Reading substitutions in a nanobody against a bacterial response regulator

The target is a two-component system response regulator from a Cytophagales bacterium.

Target sequence: MKNKILFVDDSKTILALVSGLFGSNYQLVCKQDAKEALNAIKQDFIPDLIITDLNMPDMNGYEFVRKLKSDQNLEKIPIIVLSGIGESAERLKLYKMGVDEYLLKPFNPEELLVRVEKILNRHSQLKLEFAEA

Starting nanobody, numbered sequentially along the chain: QVQLVESGGGLVQAGGSLRLSCTASGRTSEIFNIAWFRQAPGKEREFLATVNWGSGGTYYMDSVKGRFTISRDKGKNTVYLQMDSLKPEDTAVYYCTAILFFNIVIIYWGQGTQVTVSS

Predicted complex (target, then binder):
Amino acid sequence: MKNKILFVDDSKTILALVSGLFGSNYQLVCKQDAKEALNAIKQDFIPDLIITDLNMPDMNGYEFVRKLKSDQNLEKIPIIVLSGIGESAERLKLYKMGVDEYLLKPFNPEELLVRVEKILNRHSQLKLEFAEA
Amino acid sequence: QVQLVESGGGLVQAGGSLRLSCTASGRTSEIFNIAWFRQAPGKEREFLATVNWGSGGTYYMDSVKGRFTISRDKGKNTVYLQMDSLKPEDTAVYYCTAILFFNIVIIYWGQGTQVTVSS
């Protein structure tokens, strides 16, 4: 069964890249803003991983992450953030909010693939261990 | 070093169909995926659909899912966009893109083909 990925980014060319990168091996849903992403979740697309940009119109990525982490049904879903800002203060803020990985734009698509694969394997094993406890 | 030529645009009545073609030439062995975009007057470019060049796997944005079908013919270096149940809102210039990556992402754009849907 393919893992479910929700990808949120207002950049049309990044959506096209990511669709080609993940579309065959994952159950991928791409949204161009956070409100549409939240709607997909409300309509029963519960992802195994969320990848989100920070710089989005209307609801920015910080607000989006905060909403995800404040919902007890969604807070355990791992989150990768893509950002054009590389300052340590931003990374620290995101990690304190519960973000699992941070990637600086422009990113290497192969690096994103590896990080996604590692995070999904780690969380799958943790879910199994907790269920057995 | 990849050139893309779109064709198949034109005028069609609402409810009708068109088939767009995008033929790639040059260093086509490095193509990762080919995508269709469109841009209506006064609006930003919109990503529509993509096909992975190697696997043939496809992805569609919600705005066109169920109405548009992307496919590829590697032997002809051509990608097609079959557009059915066309609406006036589909009026735009349609672009194909070739997405390659080596160490970085490289994107090549076609010149675009006009699609006009009249009521």
């Amino acid at each position: 069964m393919k893992n479910k990925i929700l990808f949120v980014d207002d950049s049309k060319t990044i959506l096209a890249l990511v669709s080609g990168l993940f579309g065959s091996n994952y159950q991928l849903v791409c949204k161009q803003d956070a409100k549409e992403a939240l709607n997909a979740i409300k309509q029963d697309f519960i992802p195994d991983l969320i990848i989100t940009d920070l710089n989005m119109p209307d609801m920015n990525g910080y607000e989006f992450v905060r909403k995800l982490k404040s919902d007890q049904n969604l807070e355990k879903i791992p989150i990768i953030v893509l950002s054009g800002i590389g300052e340590s203060a931003e990374r620290l803020k995101l990690y304190k909010m519960g973000v699992d990985e941070y990637l600086l734009k422009p990113f290497n698509p192969e690096e994103l693939l590896v990080r996604v694969e590692k995070i999904l394997n780690r969380h799958s094993q943790l879910k199994l261990e907790f269920a057995e406890a | 070093q990849v050139q893309l030529v779109e064709s198949g645009g034109g005028l069609v009545q609402a409810g009708g169909s068109l088939r767009l073609s995008c033929t790639a030439s040059g260093r086509t062995s490095e193509i990762f995926n080919i995508a269709w975009f469109r841009q209506a007057p006064g609006k930003e470019r919109e990503f529509l659909a993509t096909v992975n060049w190697g696997s043939g796997g496809t992805y569609y944005m919600d705005s066109v899912k169920g109405r548009f079908t992307i496919s590829r013919d590697k032997g002809k270096n051509t990608v097609y966009l079959q557009m059915d149940s066309l609406k006036p809102e589909d009026t735009a210039v349609y672009y194909c893109t070739a997405i390659l990556f080596f160490n970085i992402v490289i994107i090549y754009w076609g010149q675009g083909t006009q699609v006009t849907v009249s009521s």

All structures and binding effects described here come from computation, and none has been measured.

1. The starting design is the first reference. Its Thr50 (CDR2) packs against target Ser19, and its Ile99 (CDR3) against target Ala16 and Leu17. If T50Y and I99V were the only differences, would predicted binding remain the same? Result: No, it would decrease. The variant has no reliable docking position. Tyrosine may crowd the target helix, or valine may leave a gap; the pair cannot be separated.

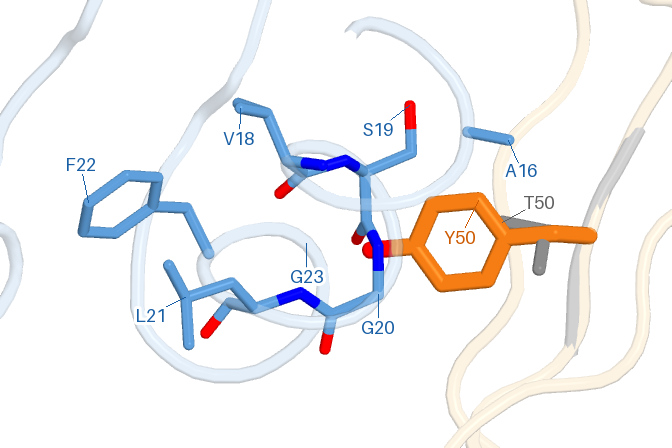
T50Y is overlaid on the reference pose near target Ala16, Ser19 and Gly20, with the old side chain gray, the new one orange and the target blue. Throughout, dashed lines are the polar contacts of just the one model drawn; the text follows the consensus of the predictions, so the two can differ.

2. Binder Ile99 rests on target Ala16 and Leu17, and Phe101, also in CDR3, on target Pro109. Does the I99K/F101V variant lose predicted affinity? Result: Yes, affinity is lost, and no dependable pose emerges. A charge on a nonpolar patch and the removal of a ring from the proline are both plausible costs.

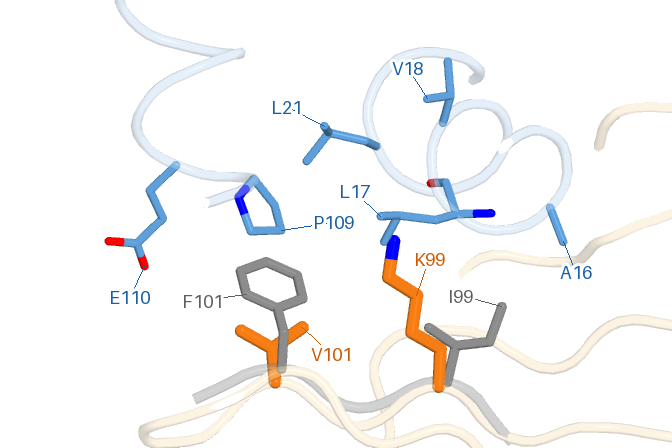
I99K and F101V are overlaid on the reference pose beside target Ala16, Leu17 and Pro109.

3. Binder Phe32 (CDR1) lies against target Gly20 and Leu21, while Ile107 (CDR3) meets target Thr13. Does F32L with I107V raise, lower or preserve predicted binding? Result: It raises it greatly, and this variant becomes the reference. Leu32 only grazes target Leu17 and Pro109, Val107 keeps Thr13, and binder Phe101 adds target Asn108. Smaller side chains may let the loops settle more comfortably, though the contacts hardly explain so large a gain.

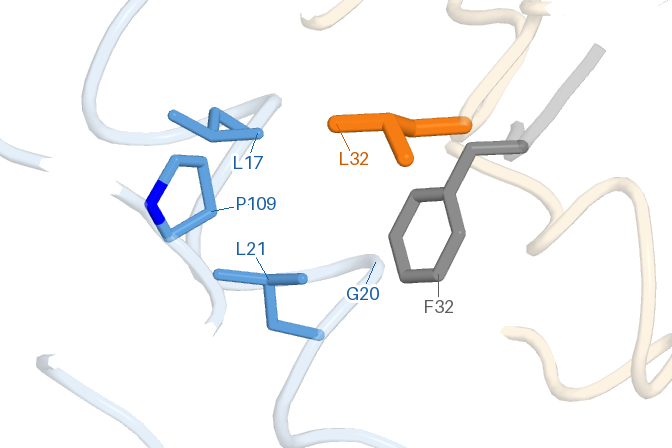
F32L is shown with target Leu17, Gly20, Leu21 and Pro109.

4. Binder Tyr59 (CDR2) packs against target Ser19, Leu28 and Cys30, and hydrogen-bonds to the Cys30 backbone. With Y59R as the only change, would modelled binding stay the same? Result: No, it would fall sharply. The variant cannot be placed with confidence. A flexible, charged arginine is probably a poor replacement for a flat ring on this largely nonpolar patch.

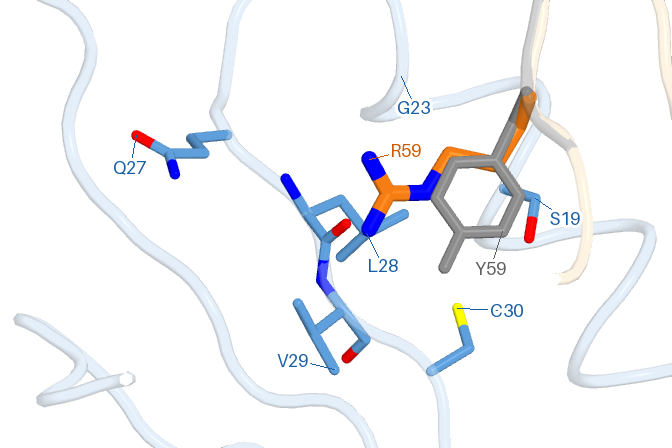
Y59R is overlaid on the reference pose near target Ser19, Leu28 and Cys30.

5. Binder Asn33 (CDR1) hydrogen-bonds to the backbone of target Ala16 and sits against Gly20. Is the N33H variant expected to lose affinity? Result: Yes, by a wide margin, and its binding mode is uncertain. Because glycine has no side chain, position 33 comes close to the helix itself, where a histidine ring may be too bulky.

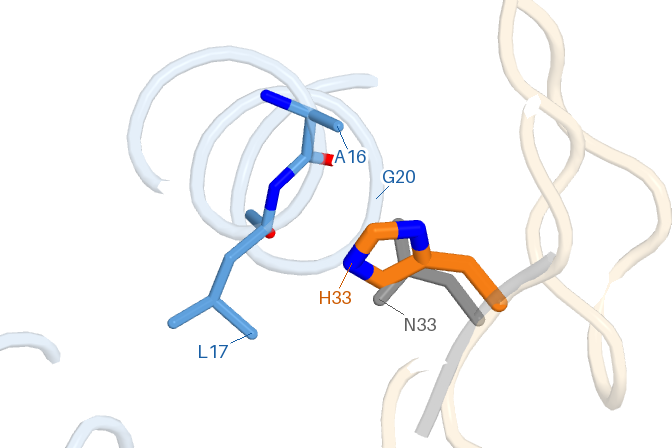
N33H is shown with target Ala16, Leu17 and Gly20.

6. Binder Tyr59 covers target Ser19, Leu28 and Cys30, with a hydrogen bond to the Cys30 backbone. Is Y59F predicted to raise, lower or preserve binding? Result: It raises it, and the variant is the new reference. Phe59 gives up the hydrogen bond but keeps the packing and adds target Gly23. The ring appears to be what matters; the hydroxyl's bond may not repay the cost of taking it out of water.

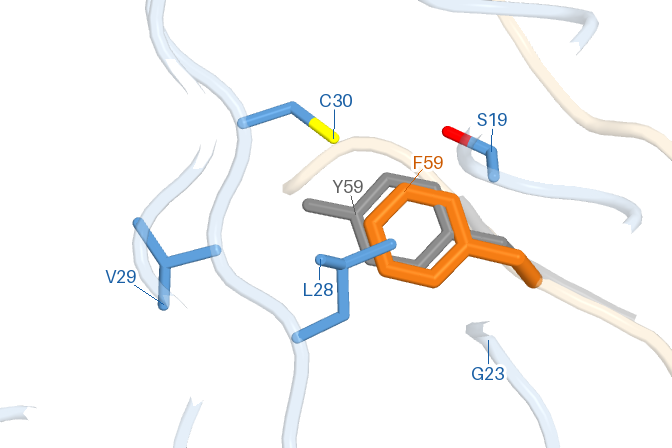
Y59F is shown with target Ser19, Gly23, Leu28 and Cys30.

7. Binder Phe59 touches target Ser19, Gly23, Leu28 and Cys30, and Ile99 touches target Ala16 and Leu17. If F59Y and I99M were made together, would computed binding be unchanged? Result: No, it would decrease. Tyr59 regains its hydrogen bond and loses Gly23, while Met99 keeps isoleucine's partners. Binder Leu32 leaves target Pro109, and Val107 leaves Thr13. Undoing Y59F could account for the decline, so methionine's effect remains unclear.

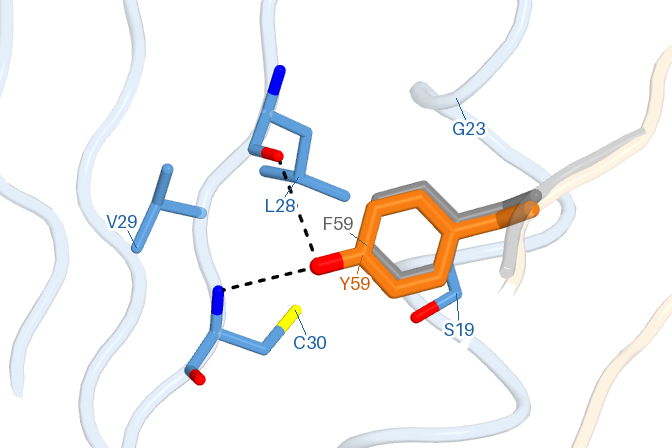
F59Y is shown with target Ser19, Gly23, Leu28 and Cys30.

8. Binder Ala35 (CDR1) just brushes target Ala16, and Phe59 spans target Ser19, Gly23, Leu28 and Cys30. Does the A35K/F59G variant lose affinity in the model? Result: Yes, a great deal, and no credible pose is found. Glycine removes the whole ring, while lysine brings a long, charged side chain into what is probably a tight space. Either could be enough.

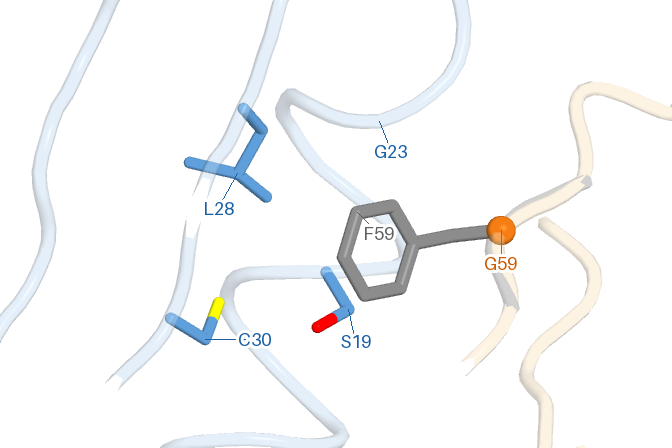
F59G is overlaid on the reference pose beside target Ser19, Gly23, Leu28 and Cys30.

9. Binder Thr50 contacts target Ser19, and Ile99 contacts target Ala16 and Leu17. Would T50S with I99W raise, lower or preserve expected binding? Result: It would lower it severely, leaving the docking unresolved. Tryptophan may be too large for the space against the helix, although threonine's lost methyl group could also contribute.

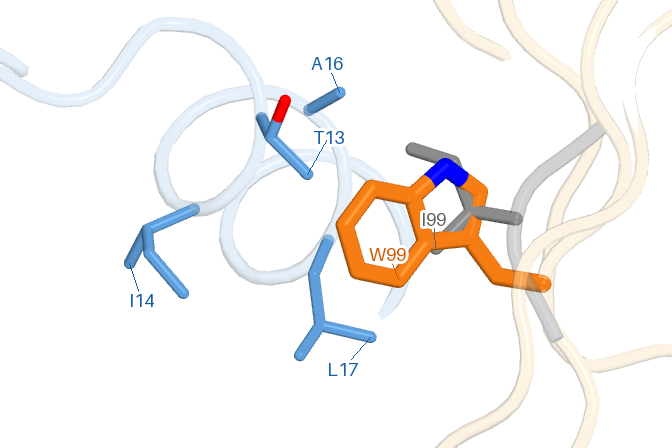
I99W is shown with target Thr13, Ala16 and Leu17.

10. In CDR1, binder Glu30 has no lasting target contact, while Asn33 bonds to the backbone of target Ala16 and touches Gly20. If E30R and N33V were the only differences, would predicted binding hold steady? Result: No, it would increase, making this variant the reference. Arg30 also lacks a steady partner, but Val33 packs against target Leu17, Gly20 and Leu21. Binder Leu32 settles onto Leu17, and Thr50 now packs on Ala16 and bonds to its backbone. Binder Phe47, Phe59 and Ile99 lose target Ser19, Gly23 and Ala16, respectively. A compact nonpolar group between the target's leucines is the likelier cause, though neither substitution is tested alone.

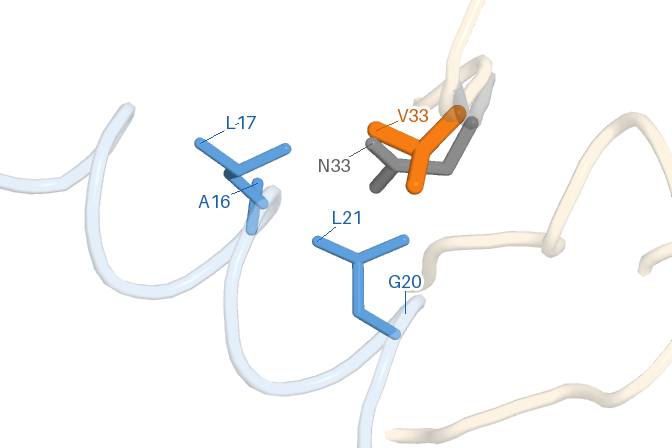
N33V is shown with target Ala16, Leu17, Gly20 and Leu21.

11. Binder Ala35 lightly touches target Ala16, and Phe101 lies over target Asn108 and Pro109. Is the A35V/F101V variant predicted to lose affinity? Result: Yes, affinity is lost. Val35 packs against Ala16, but binder Thr50 loses its packing there, and framework Phe37 loses both Ala16 and Thr13. Val101 reaches only Pro109. Extra bulk at 35 may displace its neighbors, while the shorter side chain at 101 covers less of the target loop.

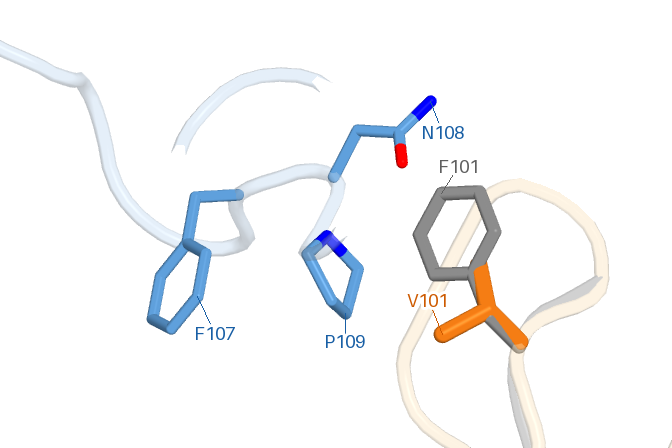
F101V is shown with target Phe107, Asn108 and Pro109.

12. Binder Leu32 packs against target Leu17, and Phe101 against target Asn108 and Pro109. Do L32F and F101M together raise, lower or preserve modelled binding? Result: They lower it substantially. Phe32 reaches Leu17, Gly20 and Leu21, while Met101 keeps only Pro109. Binder Phe47 and Ile99 gain contacts, but Val33 loses target Leu21 and Thr50 loses Ala16, hydrogen bond included. The ring at 32 may compete with Val33 for the same surface, which would agree with variant 3, though Met101 may share the blame.

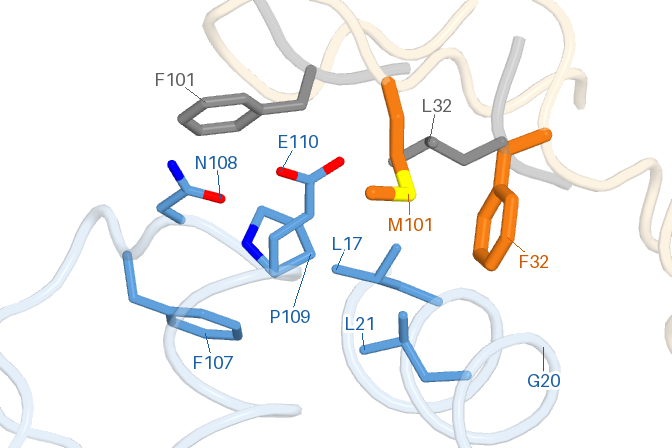
L32F and F101M are shown with target Leu17, Gly20, Leu21, Asn108 and Pro109.

13. Binder Ala35 skims target Ala16, and Gly57 (CDR2) skims target Gly20 and Ser24. With both A35I and G57L, would computed binding remain the same? Result: No, it would drop steeply. Ile35 packs against Ala16, whereas Leu57 makes only glancing contacts around target Ser24. Binder Arg45 gains a backbone hydrogen bond to target Lys12 and Phe47 regains Ser19, but Leu32 loses Leu17, and Phe37 again loses Thr13 and Ala16. The repeat suggests that bulk at 35 wedges Phe37 away; replacing glycine may also strain CDR2.

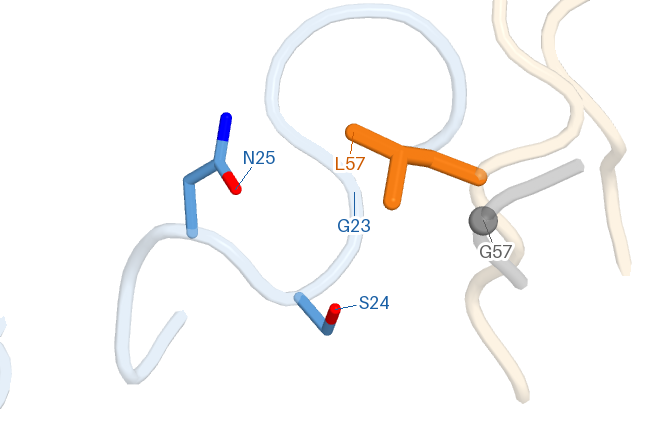
G57L is shown with target Gly23, Ser24 and Asn25.

14. Binder Thr50 bonds to the backbone of target Ala16 and packs against Ala16, Ser19 and Gly20; Asn52 (CDR2) bonds to the Gly20 backbone. Does the T50S/N52Q variant lose predicted affinity? Result: Yes, it does. Ser50 hydrogen-bonds to Ser19 instead, and Gln52 meets target Glu129. Binder Arg30 and Leu32 also pick up the target's C-terminal end, while Leu32, Val33 and Ile99 each lose contact with part of the helix. The original pair probably has the right reach for the helix backbone.

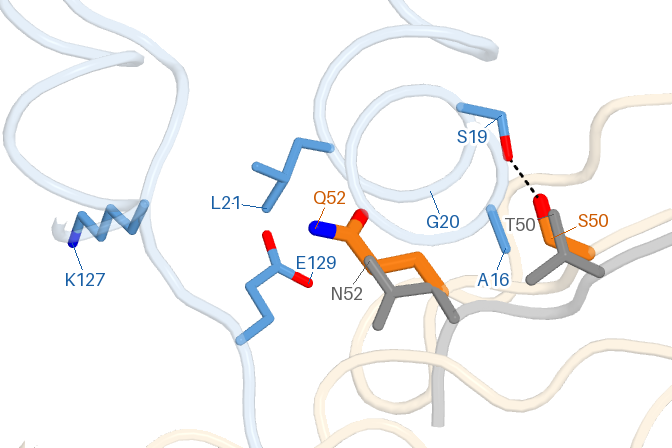
T50S and N52Q are shown with target Ala16, Ser19, Gly20 and Glu129.

15. Binder Ile99 now packs against target Thr13 and Leu17. Is I99L expected to raise, lower or preserve binding? Result: It roughly preserves it, and the reference keeps Ile99. Leu99 touches the same residues, suggesting that size and nonpolar character matter more here than where the side chain branches.

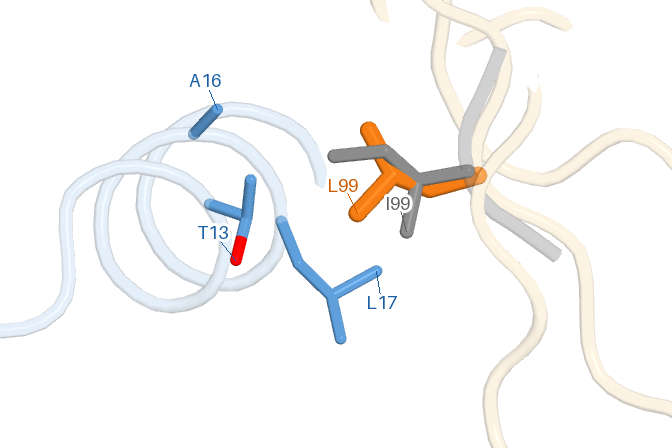
I99L is shown with target Thr13, Ala16 and Leu17.

16. Binder Val33 sits against target Leu17, Gly20 and Leu21, and Ile99 against target Thr13 and Leu17. If V33D and I99W were the only differences, would predicted binding remain the same? Result: No, it would decrease greatly, with no trustworthy pose. Aspartate would bury a charge among leucines, and tryptophan may overfill its site. Neither effect is isolated.

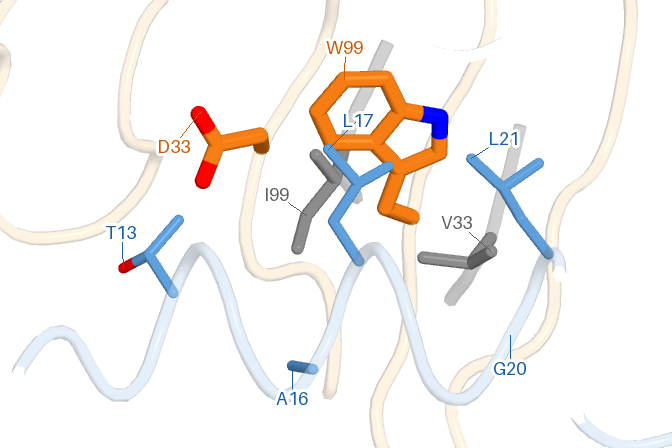
V33D and I99W are shown with target Thr13, Ala16, Leu17, Gly20 and Leu21.

The best design overall is variant 10, carrying E30R, F32L, N33V, Y59F and I107V. It is predicted to bind far better than the start, with moderate confidence in the modelled interface.

Final sequence: QVQLVESGGGLVQAGGSLRLSCTASGRTSRILVIAWFRQAPGKEREFLATVNWGSGGTFYMDSVKGRFTISRDKGKNTVYLQMDSLKPEDTAVYYCTAILFFNIVIVYWGQGTQVTVSS

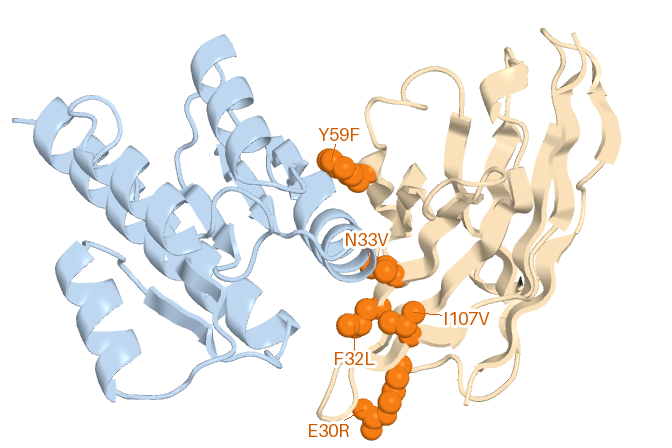
The final complex is shown with the target pale blue, the binder pale orange and the substituted side chains as orange spheres.

The predictions favor a close, mostly nonpolar fit along the target helix from Lys12 to Leu21. Modest aliphatic side chains suit it: binder Leu32, Val33, Val105 and isoleucine or leucine at 99 gather around target Leu17, with Val107 on Thr13. Framework Phe37, Phe47 and Trp109 cover the start of the helix, and Glu44 forms a salt bridge with target Lys12, though these positions are never varied. Short polar Thr50 and Asn52 bond to the backbone of target Ala16 and Gly20.

On the flanks, the predictions favor aromatic rings. Binder position 59, over target Leu28 and Cys30, prefers phenylalanine to tyrosine and especially to arginine. Phe101 covers target Asn108 and Pro109, beside binder Ile104 on Pro106.

The changes to avoid are rings at binder positions 32, 33, 50 and 99, anything larger than alanine at 35, charges on the nonpolar patches, and loss of the ring at 59 or 101. Most of these cautions rest on paired substitutions, so they are less certain than the single changes at 33 and 59.